A nanobody against a PaaI family thioesterase

A lysine on one strand of the target, a PaaI family thioesterase from Bacteroidales, offers a binder a long hydrocarbon stem tipped with a positive charge. Around it lie isoleucines, glutamates and an arginine, with loops at the edges of the site. All structures and outcomes here come from a prediction model, and real binding may differ.

Target: MEEKEHIHYDQFAKNSGIKLVEAKNGEAIAKMEIRNMHLNGLNLVHGGALFTLADFTLGAAVNSLGGAHVTMSASIHYVKSAKEGTLIGISKQVSAGRTIATYDVEIRLEATNDLIAIVRGNSFKKS

Starting nanobody: QVQLQESGGGLVQPGGSLRLSCAASGSTSRIHIMGWYRQVPGKERELVATIRGSIAYVFADSARGRFTISRGNAKNTVYLQMNNLKPEDTAVYYCWSLDYYDPLSDTWGQGTQVTVSS

Predicted starting complex, target first:
């Protein structure tokens, strides 16, 4: 089994409609079209859906450096609600050591560039 | 403050090419990402492509394989090379940038018109 193929095959992300725009040199951008499945009881994008996009984006970014990485910890701050359109996740590498990397991910609405959420996460290289 | 100035728009026939330029000035060391949006009157803006350092990200599906975003050497200038232009590429193209330190700060150019018609 090819490690790169296995790492990029994420059933939860796939079923959530997340698509990778590009991952290279330790950075990544991903997108997710908002569907009814993403909405909470107030018809706003579920906080979990936002986190899933951010976590996928972080994983794509760090795995573009090689190896297999898992998220060790992450915090999300919800800045603005969203209800329709396409969300984009934009990684920003804070640091990347041999074993631990730290990233910020900004979640934005594509059409308006509104900042929806900010995530800071740490990844751990499994080996 | 960052200021953005677009150039390179104009009228071109279907199948033609244009190269848009965006020159950034001011506090350019704060720029995280630069890129291009386009907007057809009466429709929402569409993110076309962005560049971080020298790494390009192309968003618009209709632009894949036809548009290339790149950065000028030693200058804070970003280019959008648009090849094999089609009438549906007709729009106002806006240069745009995100601040590295303040995620609520972005900058937009005034826009440059691209018109593809015979």
């Amino acid at each position: 089994m090819e490690e790169k193929e296995h790492i990029h095959y994420d059933q939860f992300a796939k079923n959530s409609g997340i698509k990778l725009v590009e991952a290279k040199n330790g950075e990544a951008i991903a997108k997710m079209e908002i569907r009814n499945m993403h909405l909470n009881g107030l018809n706003l994008v579920h906080g979990g859906a936002l986190f899933t996009l951010a976590d996928f984006t972080l994983g794509a970014a760090v795995n573009s450096l090689g190896g297999a990485h898992v998220t060790m910890s992450a915090s999300i701050h919800y800045v603005k609600s969203a209800k329709e359109g396409t969300l984009i996740g934009i990684s920003k590498q804070v640091s990347a050591g041999r074993t631990i990397a730290t990233y910020d991910v900004e979640i934005r609405l594509e059409a308006t560039n509104d900042l929806i959420a900010i995530v800071r996460g740490n990844s751990f290289k499994k080996s | 403050q960052v200021q953005l100035q677009e150039s390179g728009g104009g009228l071109v026939q279907p199948g033609g090419s244009l190269r848009l330029s965006c020159a950034a000035s001011g506090s350019t060391s704060r720029i995280h990402i630069m890129g291009w949006y386009r907007q057809v009157p009466g429709k929402e803006r569409e993110l076309v492509a962005t560049i971080r350092g020298s790494i390009a990200y192309v968003f618009a599906d209709s632009a894949r394989g036809r548009f290339t975003i790149s950065r000028g050497n030693a200058k804070n200038t970003v280019y959008l090379q648009m090849n094999n232009l089609k009438p549906e590429d007709t729009a106002v193209y806006y240069c745009w940038s995100l601040d590295y330190y303040d995620p609520l700060s972005d900058t937009w150019g005034q826009g440059t018109q691209v018109t593809v018609s015979s």

Residues are numbered sequentially along each chain, without an antibody numbering scheme. Every swap is in the nanobody, and each trial is compared with the template, the best design so far.

In the first trial, phenylalanine 59 to glutamate comes with tryptophan 96 to methionine. Phe59 in CDR2 rests on the target's Val21, Ile29 and Ile88, while Trp96 in CDR3 lies against its Asn113. How does the pair fare? It scores below the template, and the model cannot place the variant reliably. A charge on that greasy patch is probably costly, though losing the tryptophan ring may also matter.

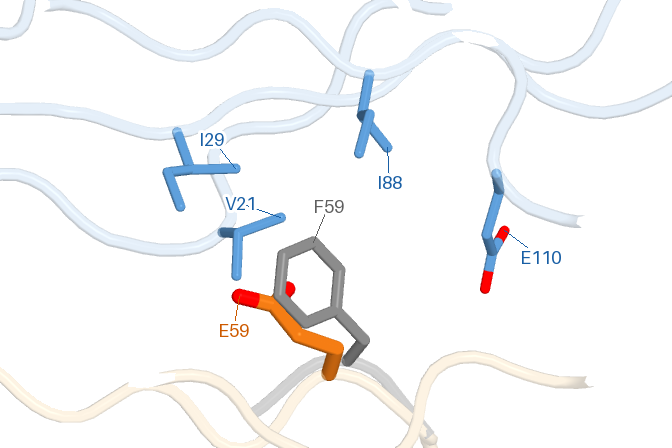
Phenylalanine 59 to glutamate, overlaid on the template's pose near the target's Val21, Ile29 and Ile88, with the old side chain gray, the new one orange and target residues blue. Each close-up shows one of several predicted models, with close polar atoms joined by dashes; the text counts only contacts that most of the models share.

What about histidine 32 to leucine with phenylalanine 59 to isoleucine? His32 in CDR1 touches the target's Lys92, and Phe59 covers the same greasy patch. This variant is less likely to bind, by the model, and its placement is uncertain. Both swaps trade flat rings for branched chains, so hydrophobicity alone may not suffice, but their effects cannot be separated.

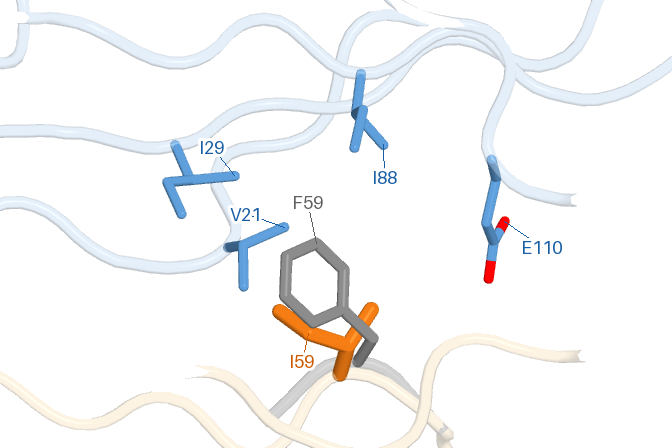
Phenylalanine 59 to isoleucine, overlaid on the template's pose near the target's Val21, Ile29 and Ile88.

Arg52 in CDR2 forms a salt bridge with the target's Glu27 and a hydrogen bond to the backbone of its Ser91. What does arginine 52 to serine do? The swap is predicted to be harmful, leaving no trustworthy pose. Serine is probably too short to reach either partner.

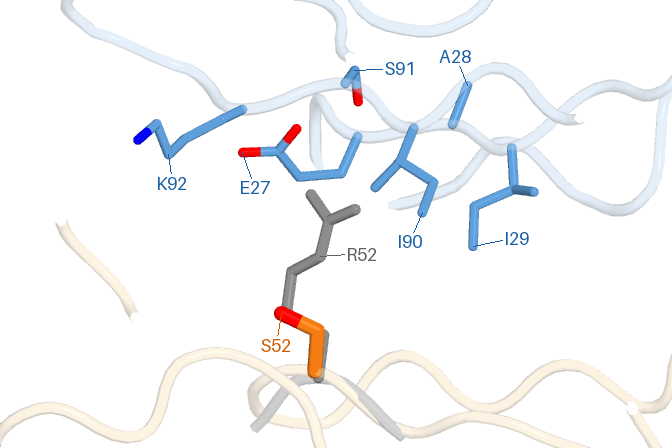
Arginine 52 to serine, overlaid on the template's pose near the target's Glu27 and Ser91.

Tyr100 in CDR3 lies along the target's Lys92 and hydrogen-bonds to it through the backbone. How does tyrosine 100 to arginine compare? It scores below the template, with no settled binding position. The likely reason is that a ring suited to the lysine's stem gives way to a like charge.

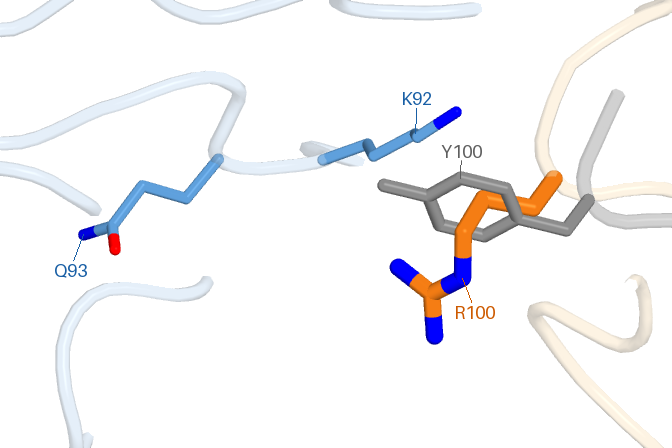
Tyrosine 100 to arginine beside the target's Lys92 and Gln93.

Leu98 in CDR3 presses against the target's Arg108. What follows from leucine 98 to methionine? By the model, binding becomes less likely, and the pose is unresolved. Leucine's compact, branched shape may fit here better than a flexible chain of similar greasiness.

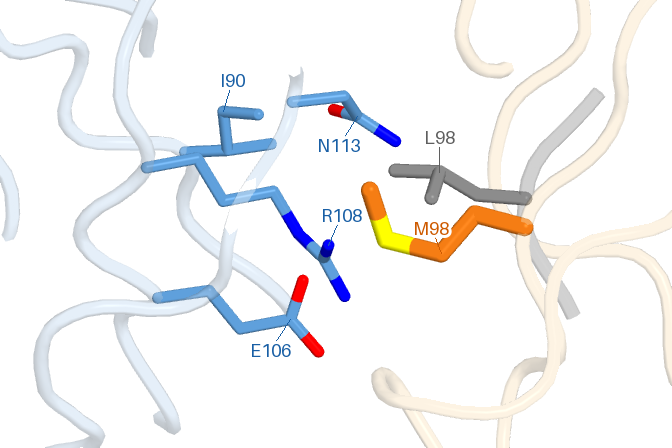
Leucine 98 to methionine near the target's Ile90, Glu106 and Arg108.

What happens with arginine 52 to histidine plus tyrosine 100 to tryptophan, changing the partners of the target's Glu27 and Ser91 and of its Lys92? The variant scores far above the template and replaces it. His52 gives up the salt bridge but keeps the Ser91 backbone bond and nestles against the target's Glu27, Ile29, Ile90 and Ser91. Trp100 retains tyrosine's contacts with Lys92. Elsewhere, the nanobody's His32 gains a bond to the Ser91 backbone, and its Ser54 touches the target's Lys24 and bonds to Asn25, while its Tyr57 leaves the target's Glu22 and Ile29. A compact ring at 52 and a broader one at 100 may seat the loops more snugly, though neither can be credited alone.

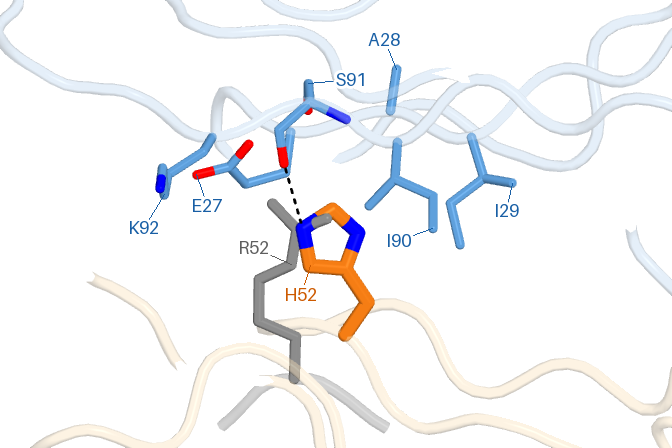
Arginine 52 to histidine among the target's Glu27, Ile29, Ile90 and Ser91.

The template's His32 and His52 now both bond to the target's Ser91 backbone, with His32 also touching Lys92 and His52 its neighboring isoleucines and Glu27. What of histidine 32 to phenylalanine with histidine 52 to asparagine? The pair is predicted to be very harmful, and no dependable pose emerges. Removing both histidines may leave Ser91 without a partner, but this trial cannot assign the blame.

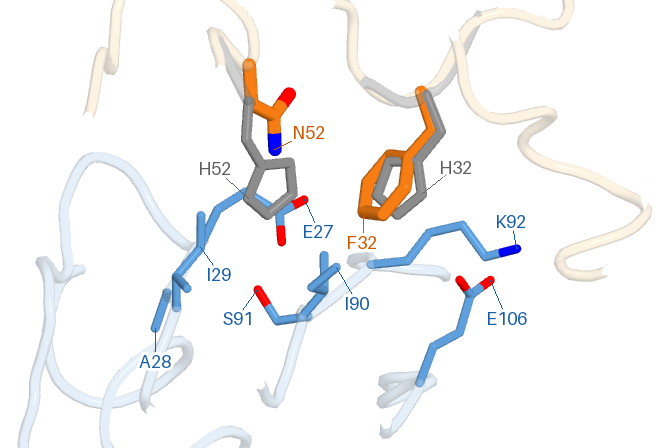
Histidine 32 to phenylalanine and histidine 52 to asparagine, overlaid on the template's pose near the target's Glu27, Ser91 and Lys92.

Ala56 in CDR2 only grazes the target's Glu22, while Leu98 still meets its Arg108. How do alanine 56 to leucine and leucine 98 to glutamine fare together? They score far below the template, and the model is unsure where the nanobody sits. Losing the branched leucine at 98 is a plausible cause, as with methionine, although added bulk at 56 could contribute.

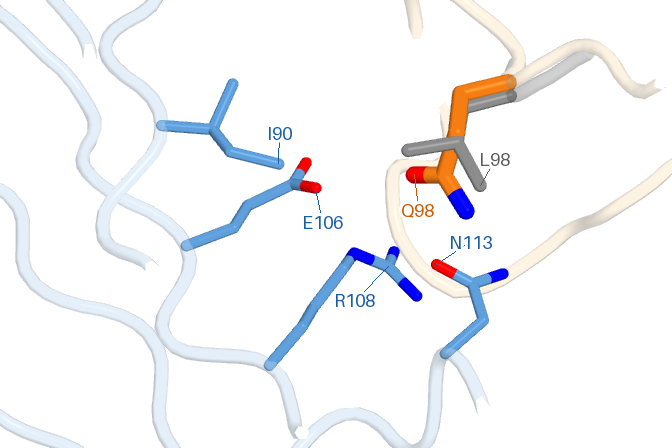
Leucine 98 to glutamine, overlaid on the template's pose near the target's Ile90 and Arg108.

Thr50 in CDR2 just brushes the target's Ile29. What does threonine 50 to phenylalanine bring? This design is much less likely to bind, by the model. The ring does contact Ile29, and the nanobody's Arg45 gains a bond to the target's Thr112 backbone. These contacts do not explain the loss, though the ring may crowd its neighbors.

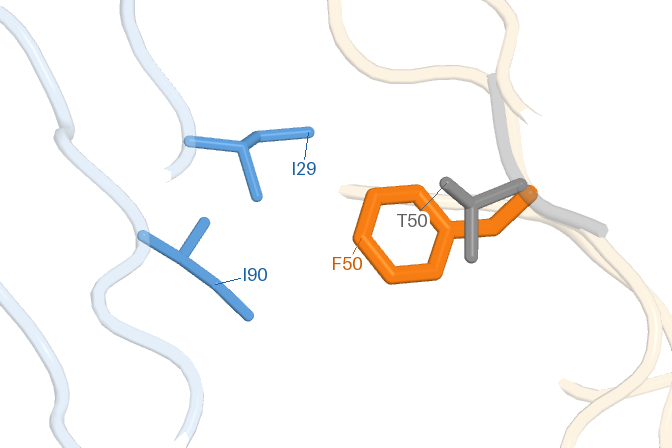
Threonine 50 to phenylalanine beside the target's Ile29 and Ile90.

Ile33 in CDR1 sits against the target's Ile90, and Leu98 against its Arg108. What is the effect of isoleucine 33 to tryptophan with leucine 98 to lysine? The prediction is a large harm, with no reliable placement. Tryptophan may be too bulky, and lysine brings a positive charge toward the arginine, so either could be responsible.

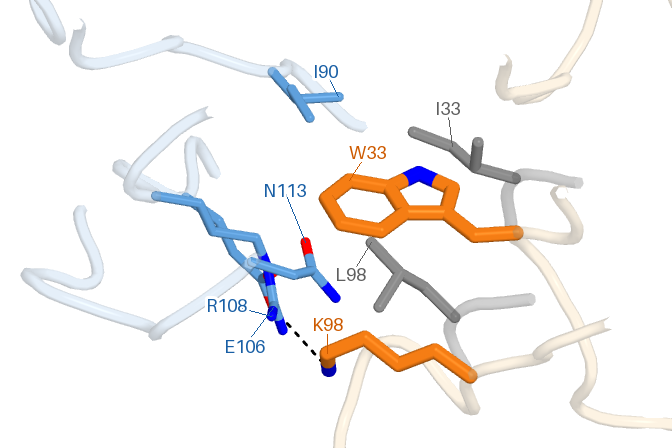
Isoleucine 33 to tryptophan and leucine 98 to lysine near the target's Ile90 and Arg108.

Trp100 flanks the target's Lys92 and shares a backbone hydrogen bond with it. What does tryptophan 100 to glutamine change? The variant scores far below the template. Gln100 still touches Lys92, but the bond disappears. An aromatic ring probably helps hold the loop where its backbone can make that bond.

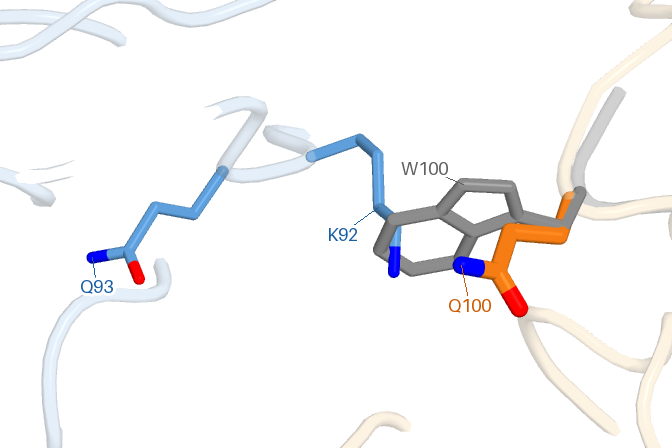
Tryptophan 100 to glutamine beside the target's Lys92 and Gln93.

Pro103 in CDR3 contacts the target's Glu106, Leu115 and Ile118, and its backbone bonds to Arg108. His52 remains against the target's Glu27, Ile29, Ile90 and Ser91. How does histidine 52 to alanine with proline 103 to threonine turn out? Binding is far less likely, by the model, and the pose is in doubt. Alanine cannot replace the histidine's packing or side-chain bonding, and threonine may loosen a loop that proline stiffens.

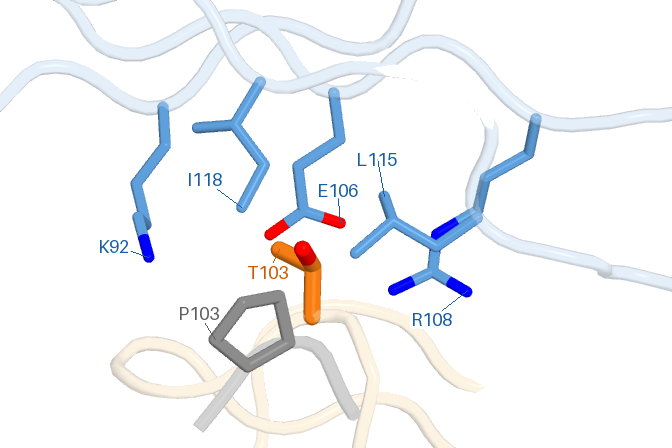
Proline 103 to threonine, overlaid on the template's pose near the target's Arg108, Leu115 and Ile118.

What if proline 103 to arginine accompanies aspartate 106 to tyrosine? Besides the proline's contacts around the target's Arg108, this involves a hydrogen bond from Asp106 in CDR3 to the target's Asn113. The combination is predicted to be strongly harmful and yields no convincing pose. Arginine seems ill suited to a hydrophobic spot beside another arginine, and tyrosine may be too large to preserve the Asn113 bond.

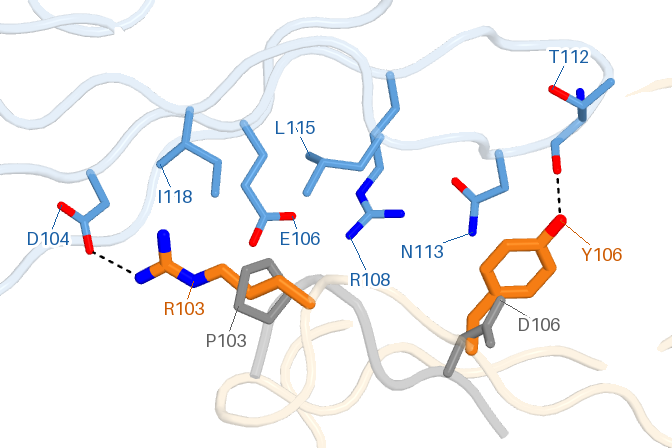
Proline 103 to arginine and aspartate 106 to tyrosine near the target's Arg108, Asn113, Leu115 and Ile118.

His32 touches the target's Lys92 and bonds to its Ser91 backbone. What does histidine 32 to phenylalanine do by itself? It is predicted to be helpful, and the variant becomes the template. Phe32 loses the bond but packs against the target's Ile90, Lys92 and Glu106. The nanobody's Trp100 now also reaches the target's Gln93, while Pro103 loses touch with Glu106. Broader nonpolar packing apparently outweighs the bond. The earlier loss with this swap therefore points to Asn52, alone or in combination.

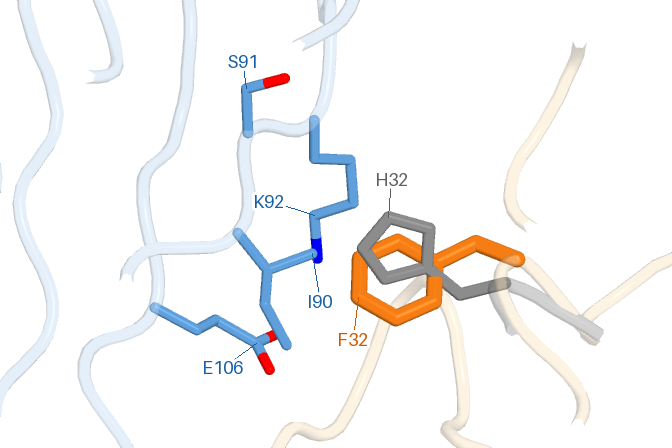
Histidine 32 to phenylalanine among the target's Ile90, Ser91, Lys92 and Glu106.

In CDR3, Leu104 leans on the target's Leu115, and Asp106 bonds to its Asn113. How do leucine 104 to tyrosine and aspartate 106 to threonine compare? The pair scores above the template and is kept. Tyr104 stays on Leu115 and extends to the target's Val79, while Thr106 preserves the Asn113 bond without a charge. The ring's longer reach may explain the gain, but neither swap is tested alone.

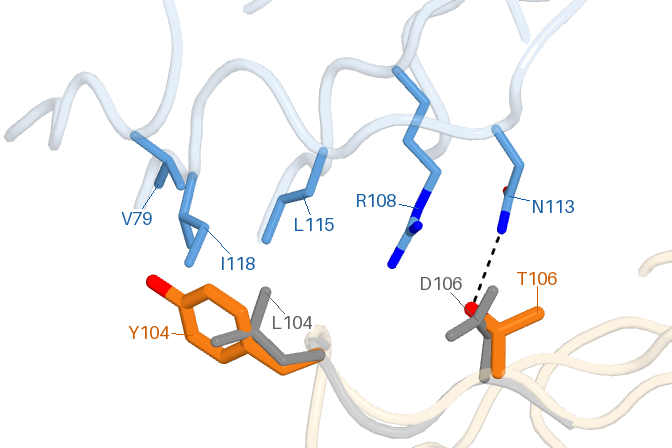
Leucine 104 to tyrosine and aspartate 106 to threonine near the target's Val79, Asn113 and Leu115.

This design is the best overall, carrying Phe32, His52, Trp100, Tyr104 and Thr106. It scores far above the starting nanobody, and the model is confident of its interface.

Final nanobody: QVQLQESGGGLVQPGGSLRLSCAASGSTSRIFIMGWYRQVPGKERELVATIHGSIAYVFADSARGRFTISRGNAKNTVYLQMNNLKPEDTAVYYCWSLDWYDPYSTTWGQGTQVTVSS

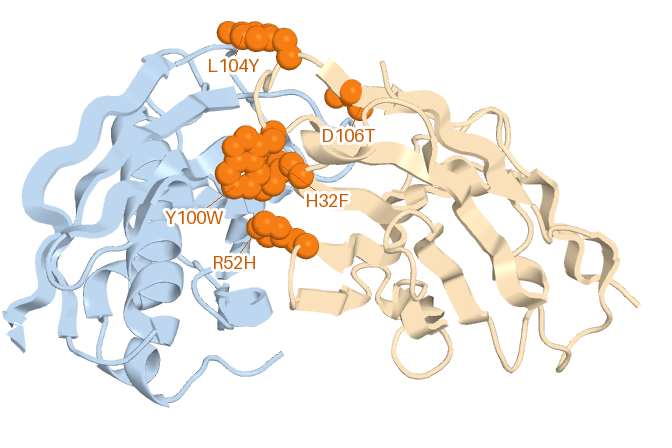
The whole final complex, with the target pale blue, the nanobody pale orange and side chains that differ from the start shown as orange spheres.

The predictions favor aromatic rings around the target's Lys92, from the nanobody's Phe32 and Trp100, and a histidine at nanobody position 52 that both packs and bonds to the target's Ser91 backbone. They favor keeping the nanobody's Leu98 and Pro103 by the target's Arg108, and its Ile33 and Phe59 on the hydrophobic strand residues. At the edge, they favor a tyrosine at 104 spanning the target's Val79 and Leu115, paired with a small hydrogen-bonding side chain at 106 for its Asn113. They disfavor bulk at nanobody position 50, short side chains at 52, and flexible or charged replacements at 98 and 100. Charges at 59 and 103 and bulk at 33 also look unfavorable, though that evidence comes only from paired swaps.